# Mutating a minibinder against heme A synthase

The target is heme A synthase from an unclassified Candidatus Tokpelaia, possibly just one domain of it.

Target sequence: MSFSNKSVMVFALSYPVDVSSFPRKGFDLLLKTDAKERCKLADNHGLPSVDEFLADFRLRRWKKRGIRLQGCITASVIQKCVITAEFIENHITQTVDMIYIPQGSQLAKFFKNEGLQEILLDTKRSDRLEIFEGKEIDVGNIAEEFFELSIDPYPRKRGAFFKRR

Starting binder sequence: SREDLIEDLYIALYVAEALGFNDEMLEEIRLRIERLESGDPSERQLEAVESFLEQFRRAVAFRIARFRRRQ

This is the structural model for those sequences.
Amino acid sequence: MSFSNKSVMVFALSYPVDVSSFPRKGFDLLLKTDAKERCKLADNHGLPSVDEFLADFRLRRWKKRGIRLQGCITASVIQKCVITAEFIENHITQTVDMIYIPQGSQLAKFFKNEGLQEILLDTKRSDRLEIFEGKEIDVGNIAEEFFELSIDPYPRKRGAFFKRR
Amino acid sequence: SREDLIEDLYIALYVAEALGFNDEMLEEIRLRIERLESGDPSERQLEAVESFLEQFRRAVAFRIARFRRRQ
Repeated sequence: MSFSNKSVMVFALSYPVDVSSFPRKGFDLLLKTDAKERCKLADNHGLPSVDEFLADFRLRRWKKRGIRLQGCITASVIQKCVITAEFIENHITQTVDMIYIPQGSQLAKFFKNEGLQEILLDTKRSDRLEIFEGKEIDVGNIAEEFFELSIDPYPRKRGAFFKRR
Repeated sequence: SREDLIEDLYIALYVAEALGFNDEMLEEIRLRIERLESGDPSERQLEAVESFLEQFRRAVAFRIARFRRRQ
């Protein structure tokens, strides 16, 4: 009994933001999690546990119709050492700087249709531009996607550095 | 519309910077944005921007084609 994660992934985190009613000055958002959400995060991302998860975001209007999402995700997770199989605690800090533009103009349609956002992942920019469809962006889903990208794929018990002071 | 063209020029600037277009292209995009934002552009001025954006899309298409051949 298994589910496909590519076509029917159910996110643990959801916070829809309606673009049409987006405040002129934007807003700040602190996404906290309860134990049920952290359990589903652990399941979704193949982790023994997620002990803490917090996303601290700032949402502002970008140029004419876009929304810029900036902030930081912090998490405490348990992973299994790839060498010793012992559980280790890892602390994650992941920055987010995204520009979301609704599909509607000719260049925006071109950008989306050609898959430019994937091609631009190879650049040195700190921000990323994405074209979206519909009336909402879900910043909870976005936070979960960035969380997945930040998980160490090869956790090792060693690496603690003893430091006086 | 004017607003649509300004948005497209900002997207074009983002793409041009990310893909490493030369400084002359970047400056041209910036100047076109400045003109559309600072005045009440004529229909000819709007058509010139549309033509520029079409040429820009073709330049980007060449860059995309080279990128995909490397994969």

Every structure and every effect on binding described here is a computed prediction, not a measurement.

Step 1. With E3D/E54N, the binder is predicted to bind better than the starting design. In helix 1, the shorter D3 keeps the salt bridge to target K64 and now also packs against it, while binder E7 gains a hydrogen bond to the K64 backbone. Position 54, in helix 3, has no steady contact before or after. This points toward D3, although the pair does not isolate it. Both mutations enter the baseline, the best design so far, on which each new step is made and judged.

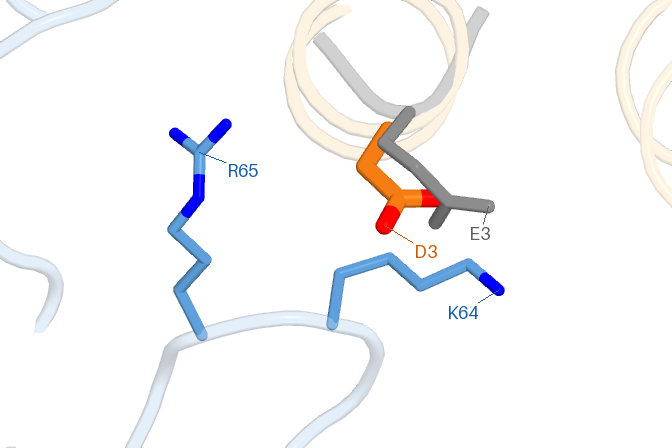
E3D beside target K64 and R65, with the old side chain in gray, the new one in orange and target residues in blue. Each close-up shows one of several predicted models, with close polar atoms joined by dashes; the text counts only contacts that most of the models share.

Step 2. I11L, in helix 1, is predicted to impair binding. The isoleucine lies against target I101, L107 and A108; leucine keeps the last two but exchanges I101 for F111 and L129. Binder D8 and Y14 also lose hydrogen bonds to the target backbone. The two side chains differ only in where they branch, so shape probably matters here as well as hydrophobicity.

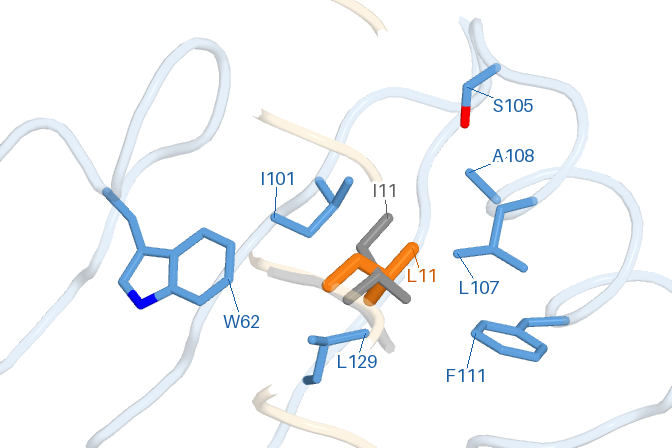
I11L among target I101, L107, A108, F111 and L129.

Step 3. L19M/R68K leaves computed binding about the same. In helix 1, M19 only grazes target L120, which the leucine packed against. In helix 3, K68 scarcely reaches target E114, where arginine made a salt bridge and a backbone hydrogen bond. Both mutations conserve chemical character, but the thinner contacts do not explain the tolerance. Neither is kept.

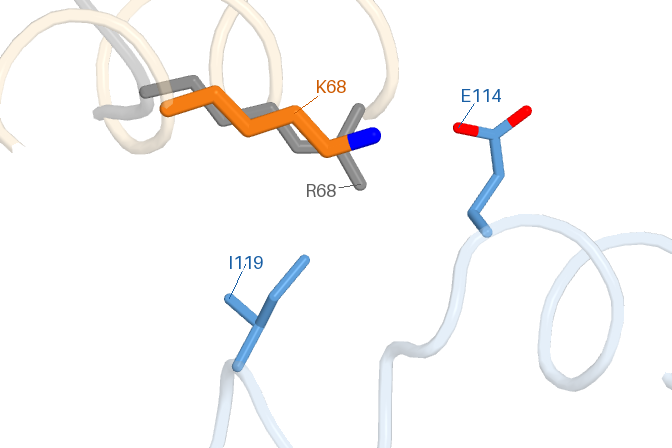
R68K near target E114 and I119.

Step 4. The modelled interaction hardly changes with E7H, in helix 1. Glutamate lies along target K64 and R65 and hydrogen-bonds to their backbone. Histidine gives up those bonds and rests against target R65 and I101, so new packing may make up for lost polar contacts. The baseline retains E7.

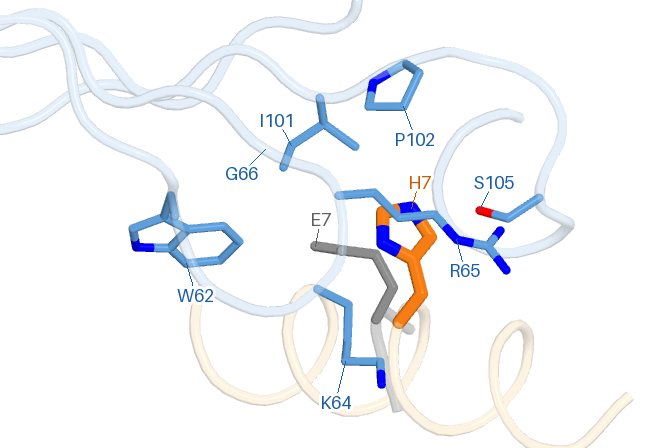
E7H with target K64, R65 and I101.

Step 5. Computed binding goes down with E17V. This helix 1 glutamate forms a salt bridge with target R125, which the short, uncharged valine merely brushes. Binder F67 also loses contact with target I119. The missing charge pair is the likeliest cause, and E17 stays.

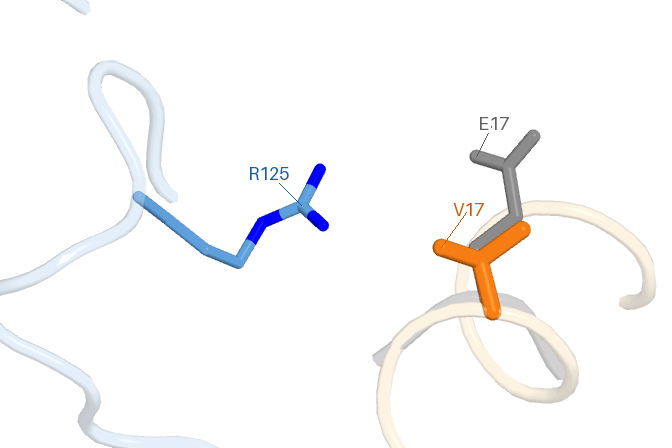
E17V next to target R125.

Step 6. L19Y is predicted to bind far worse. Tyrosine keeps the contact with target L120 and adds I119, but binder V15 comes away from target L116 and binder D3 loses its salt bridge to target K64. The bulky ring may fit only by shifting helix 1, in which case a local gain is paid for across the interface.

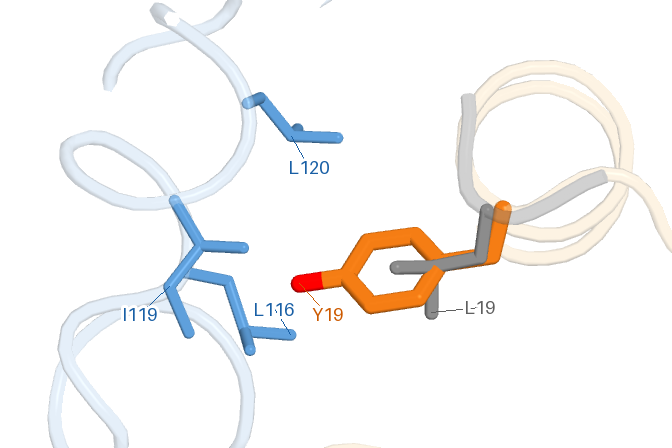
L19Y beside target L116, I119 and L120.

Step 7. With R68N, the modelled interaction gets weaker. Asparagine makes no lasting contact, so the salt bridge and backbone hydrogen bond to target E114 both disappear, along with the packing of binder I64 against that residue. A short, neutral amide seems a poor substitute for a long, positive side chain opposite this glutamate.

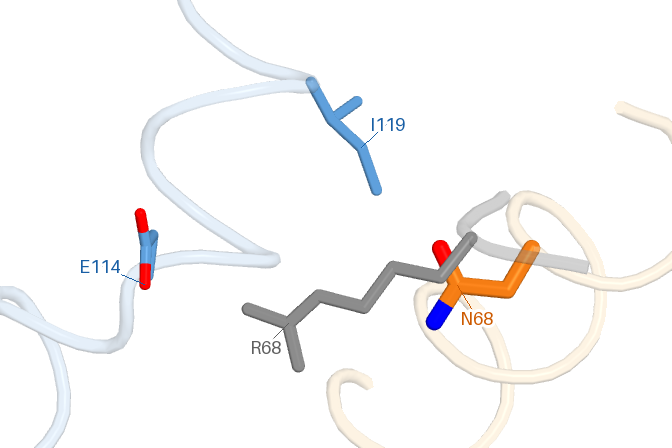
R68N near target E114 and I119.

Step 8. L19I is predicted to impair binding. The side chain moves from target L120 to I119, and binder A18 loses L120 too. Binder R68 switches its salt bridge from target E114 to E118. Isoleucine branches next to the backbone, unlike leucine or methionine, and this may change how the target helix sits against the binder.

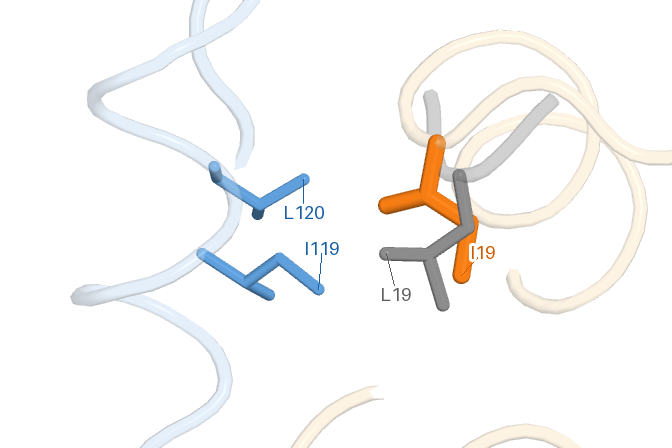
L19I with target I119 and L120.

Step 9. Computed binding drops sharply with E7S/E17R. The variant cannot be placed on the target with confidence, so its contacts are unknown. Serine is probably too short to lie along target K64 and R65 as E7 does, and R17 would set a positive charge opposite target R125 in place of a salt bridge. Either mutation, or both, could be responsible.

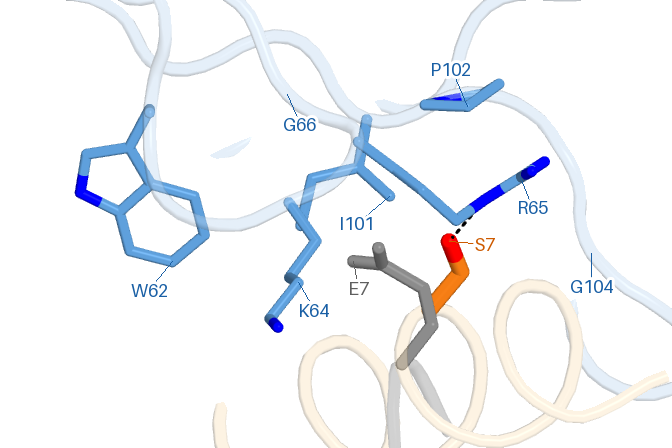
E7S among target W62, K64, R65 and I101.

Step 10. V60E, in helix 3, is predicted to bind much worse. In the baseline, valine nestles against target F110 and L116, whereas the variant yields no reliable arrangement of the complex. A plausible reason is the cost of stripping water from a carboxylate to press it against nonpolar side chains.

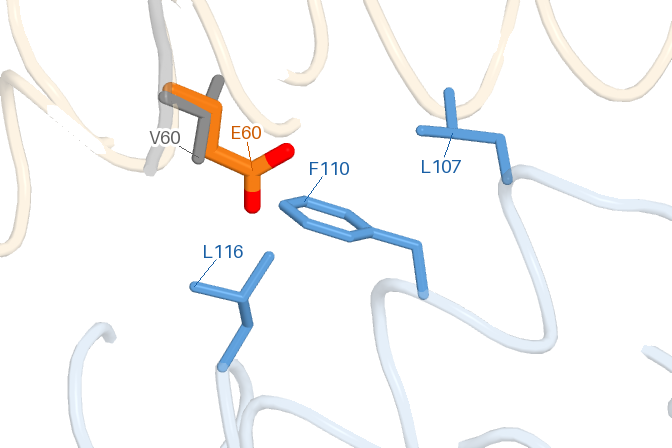
V60E laid onto the baseline pose, with target L107, F110 and L116.

Step 11. The modelled interaction gets much weaker with E7D. Aspartate forms a salt bridge with target R65, but loses the packing against target K64 and the hydrogen bonds to the backbone of both. Charge alone is evidently not enough. Since histidine is tolerated without those bonds, the likelier problem is reach: aspartate neither spans K64 and R65 as glutamate does nor extends to target I101 as histidine does.

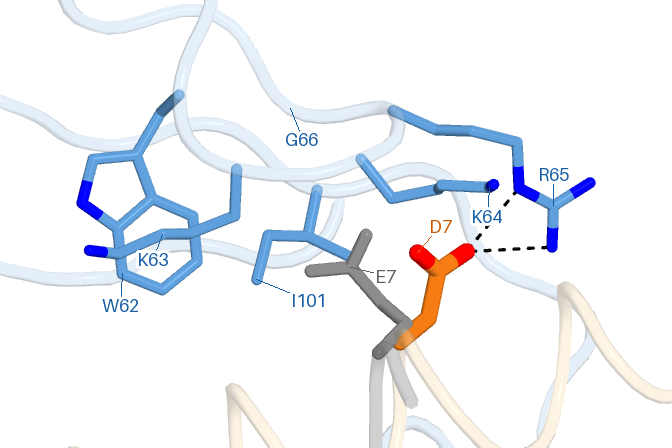
E7D beside target K64, R65 and I101.

Step 12. D4G/I11F is predicted to impair binding severely. Glycine removes a salt bridge from helix 1 to target R65 and only skims G104 and S105. Phenylalanine, like leucine before it, loses target I101, this time reaching L116 and L129. Binder D3, I6 and E7 all lose interactions with target K64. The ring may displace the helix and glycine may loosen it, but their effects cannot be separated.

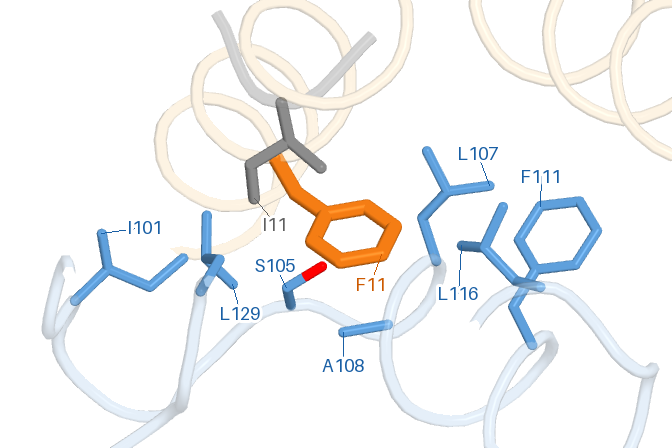
I11F among target I101, L107, A108, L116 and L129.

Step 13. With D8P, in helix 1, computed binding goes down steeply. Aspartate hydrogen-bonds to target S105 and to the backbone of L107, against which it also packs. The proline variant has no dependable bound structure. Proline cannot make those bonds and tends to distort a helix, and either drawback could account for the result.

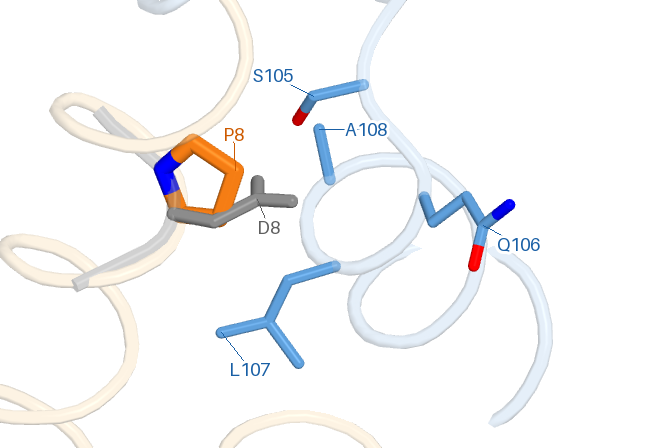
D8P laid onto the baseline pose, with target S105, Q106, L107 and A108.

Step 14. V60S is predicted to bind worse. Serine touches target F111 instead of F110 and L116, while binder A18 and L19 both lose target L120. The penalty is smaller than for glutamate, which suggests that this site prefers a nonpolar side chain and tolerates a small hydroxyl more readily than a negative charge.

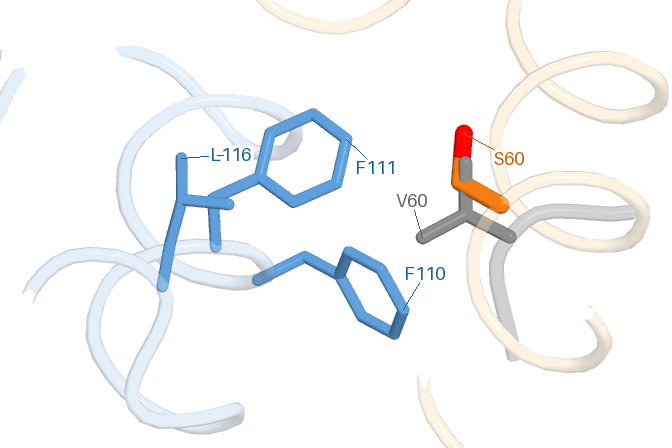
V60S with target F110, F111 and L116.

Step 15. R68E weakens the modelled interaction. Glutamate finds no stable partner, and binder I64 again loses target E114. The result resembles that of neutral asparagine, so loss of the positive side chain may explain it without invoking repulsion. The baseline is still the design from step 1.

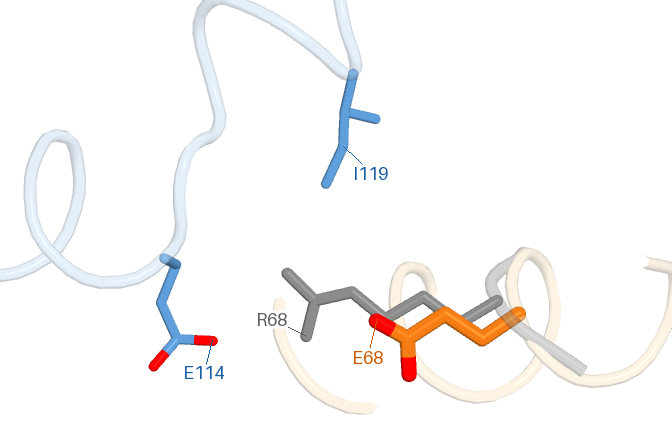
R68E near target E114 and I119.

Step 16. V15I, in helix 1, is predicted to improve binding. Isoleucine preserves the valine's contacts with target F111 and L116 and also reaches L107, with nothing lost elsewhere. It adds one carbon while keeping the branch next to the backbone, and probably fills the hydrophobic patch more fully without disturbing its neighbours. I15 joins the baseline.

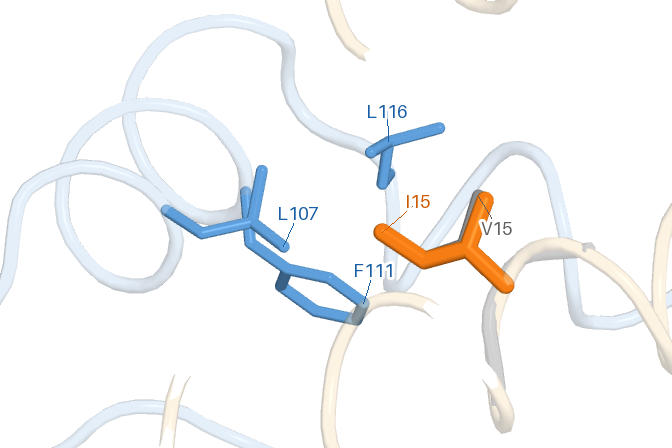
V15I beside target L107, F111 and L116.

Step 17. Computed binding goes up with R57E, in helix 3. Arginine leans on target L107 and F110 without forming a salt bridge. Glutamate keeps that packing and adds both contact and a hydrogen bond with target Q106. Binder D8 now engages Q106 too, and binder L53 meets target L107. The reversal breaks no charge pair with the target and appears to draw both helices closer around this segment. E57 is carried forward.

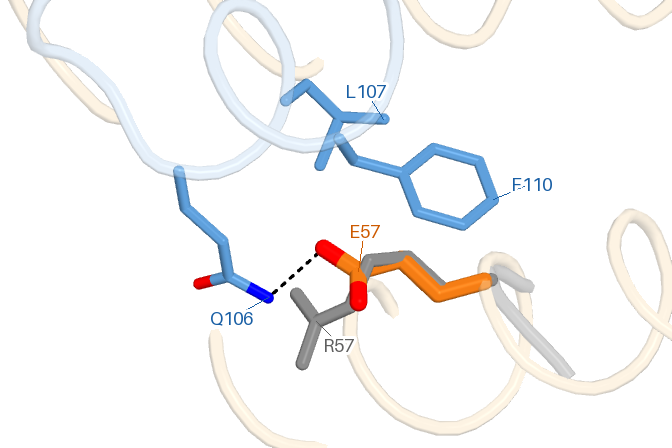
R57E with target Q106, L107 and F110.

Step 18. Y14W, in helix 1, is predicted to bind about as well as the baseline. Both rings lie against target F111, L120, R125, R128 and L129. Tyrosine hydrogen-bonds to the backbone of target D127 and L129, whereas tryptophan packs against D127 and hydrogen-bonds to it. Either large aromatic with a hydrogen-bond donor seems to serve, and Y14 remains.

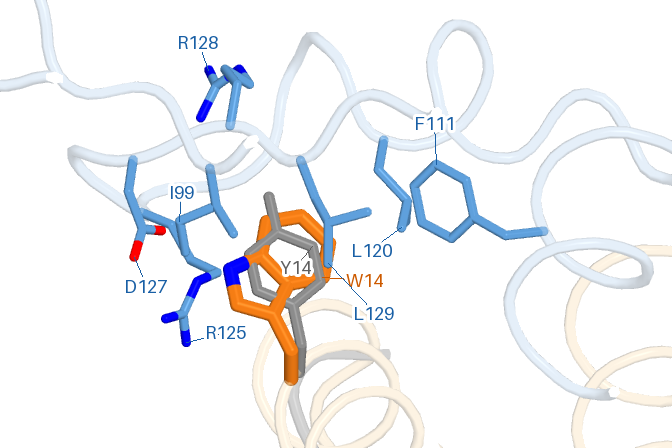
Y14W among target F111, L120, R125, D127, R128 and L129.

The best design overall is that of step 17, which carries E3D/V15I/E54N/R57E. It is predicted to bind far better than the starting design, and its interface is modelled with confidence. In this complex, binder N54 hydrogen-bonds to target Q106, while binder I15 holds target F111 and L116 but no longer shows the L107 contact.

Final binder sequence: SRDDLIEDLYIALYIAEALGFNDEMLEEIRLRIERLESGDPSERQLEAVESFLNQFERAVAFRIARFRRRQ

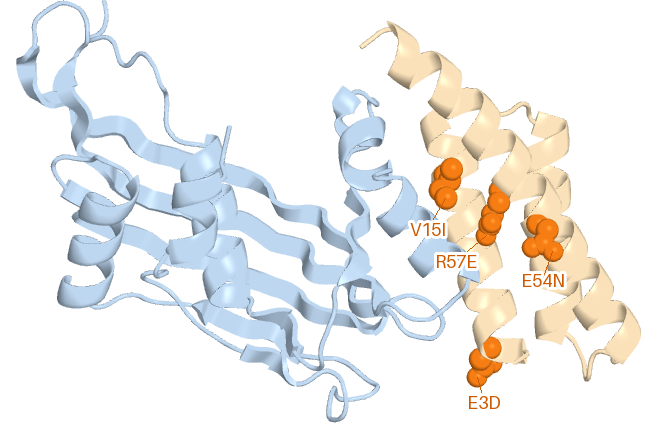
The whole final complex, with the target in pale blue, the binder in pale orange and the side chains that differ from the start as orange spheres.

The predictions favor a binder that lays closely fitted nonpolar side chains from helices 1 and 3 against target I101, L107, F110, F111, L116 and L120. Among the residues tried, this means isoleucine at binder positions 11 and 15, leucine or perhaps methionine at 19, and valine at 60, with tyrosine or tryptophan at 14 reaching toward target R125 through L129.

Around that core, they favor complementary polar groups. Binder D3, D4 and E17 pair with target K64, R65 and R125, respectively, and a long, positive side chain at binder position 68 faces target E114. Binder position 7 needs the reach of glutamate or histidine, while D8 and E57 supply hydrogen bonds to the target segment from S105 to L107.

The changes to avoid in the binder, according to these predictions, are polar residues at 60, altered branching at 11 or 19, a bulky ring at 19, a shortened side chain at 7, proline at 8, and loss of the matching charge at 17 or 68.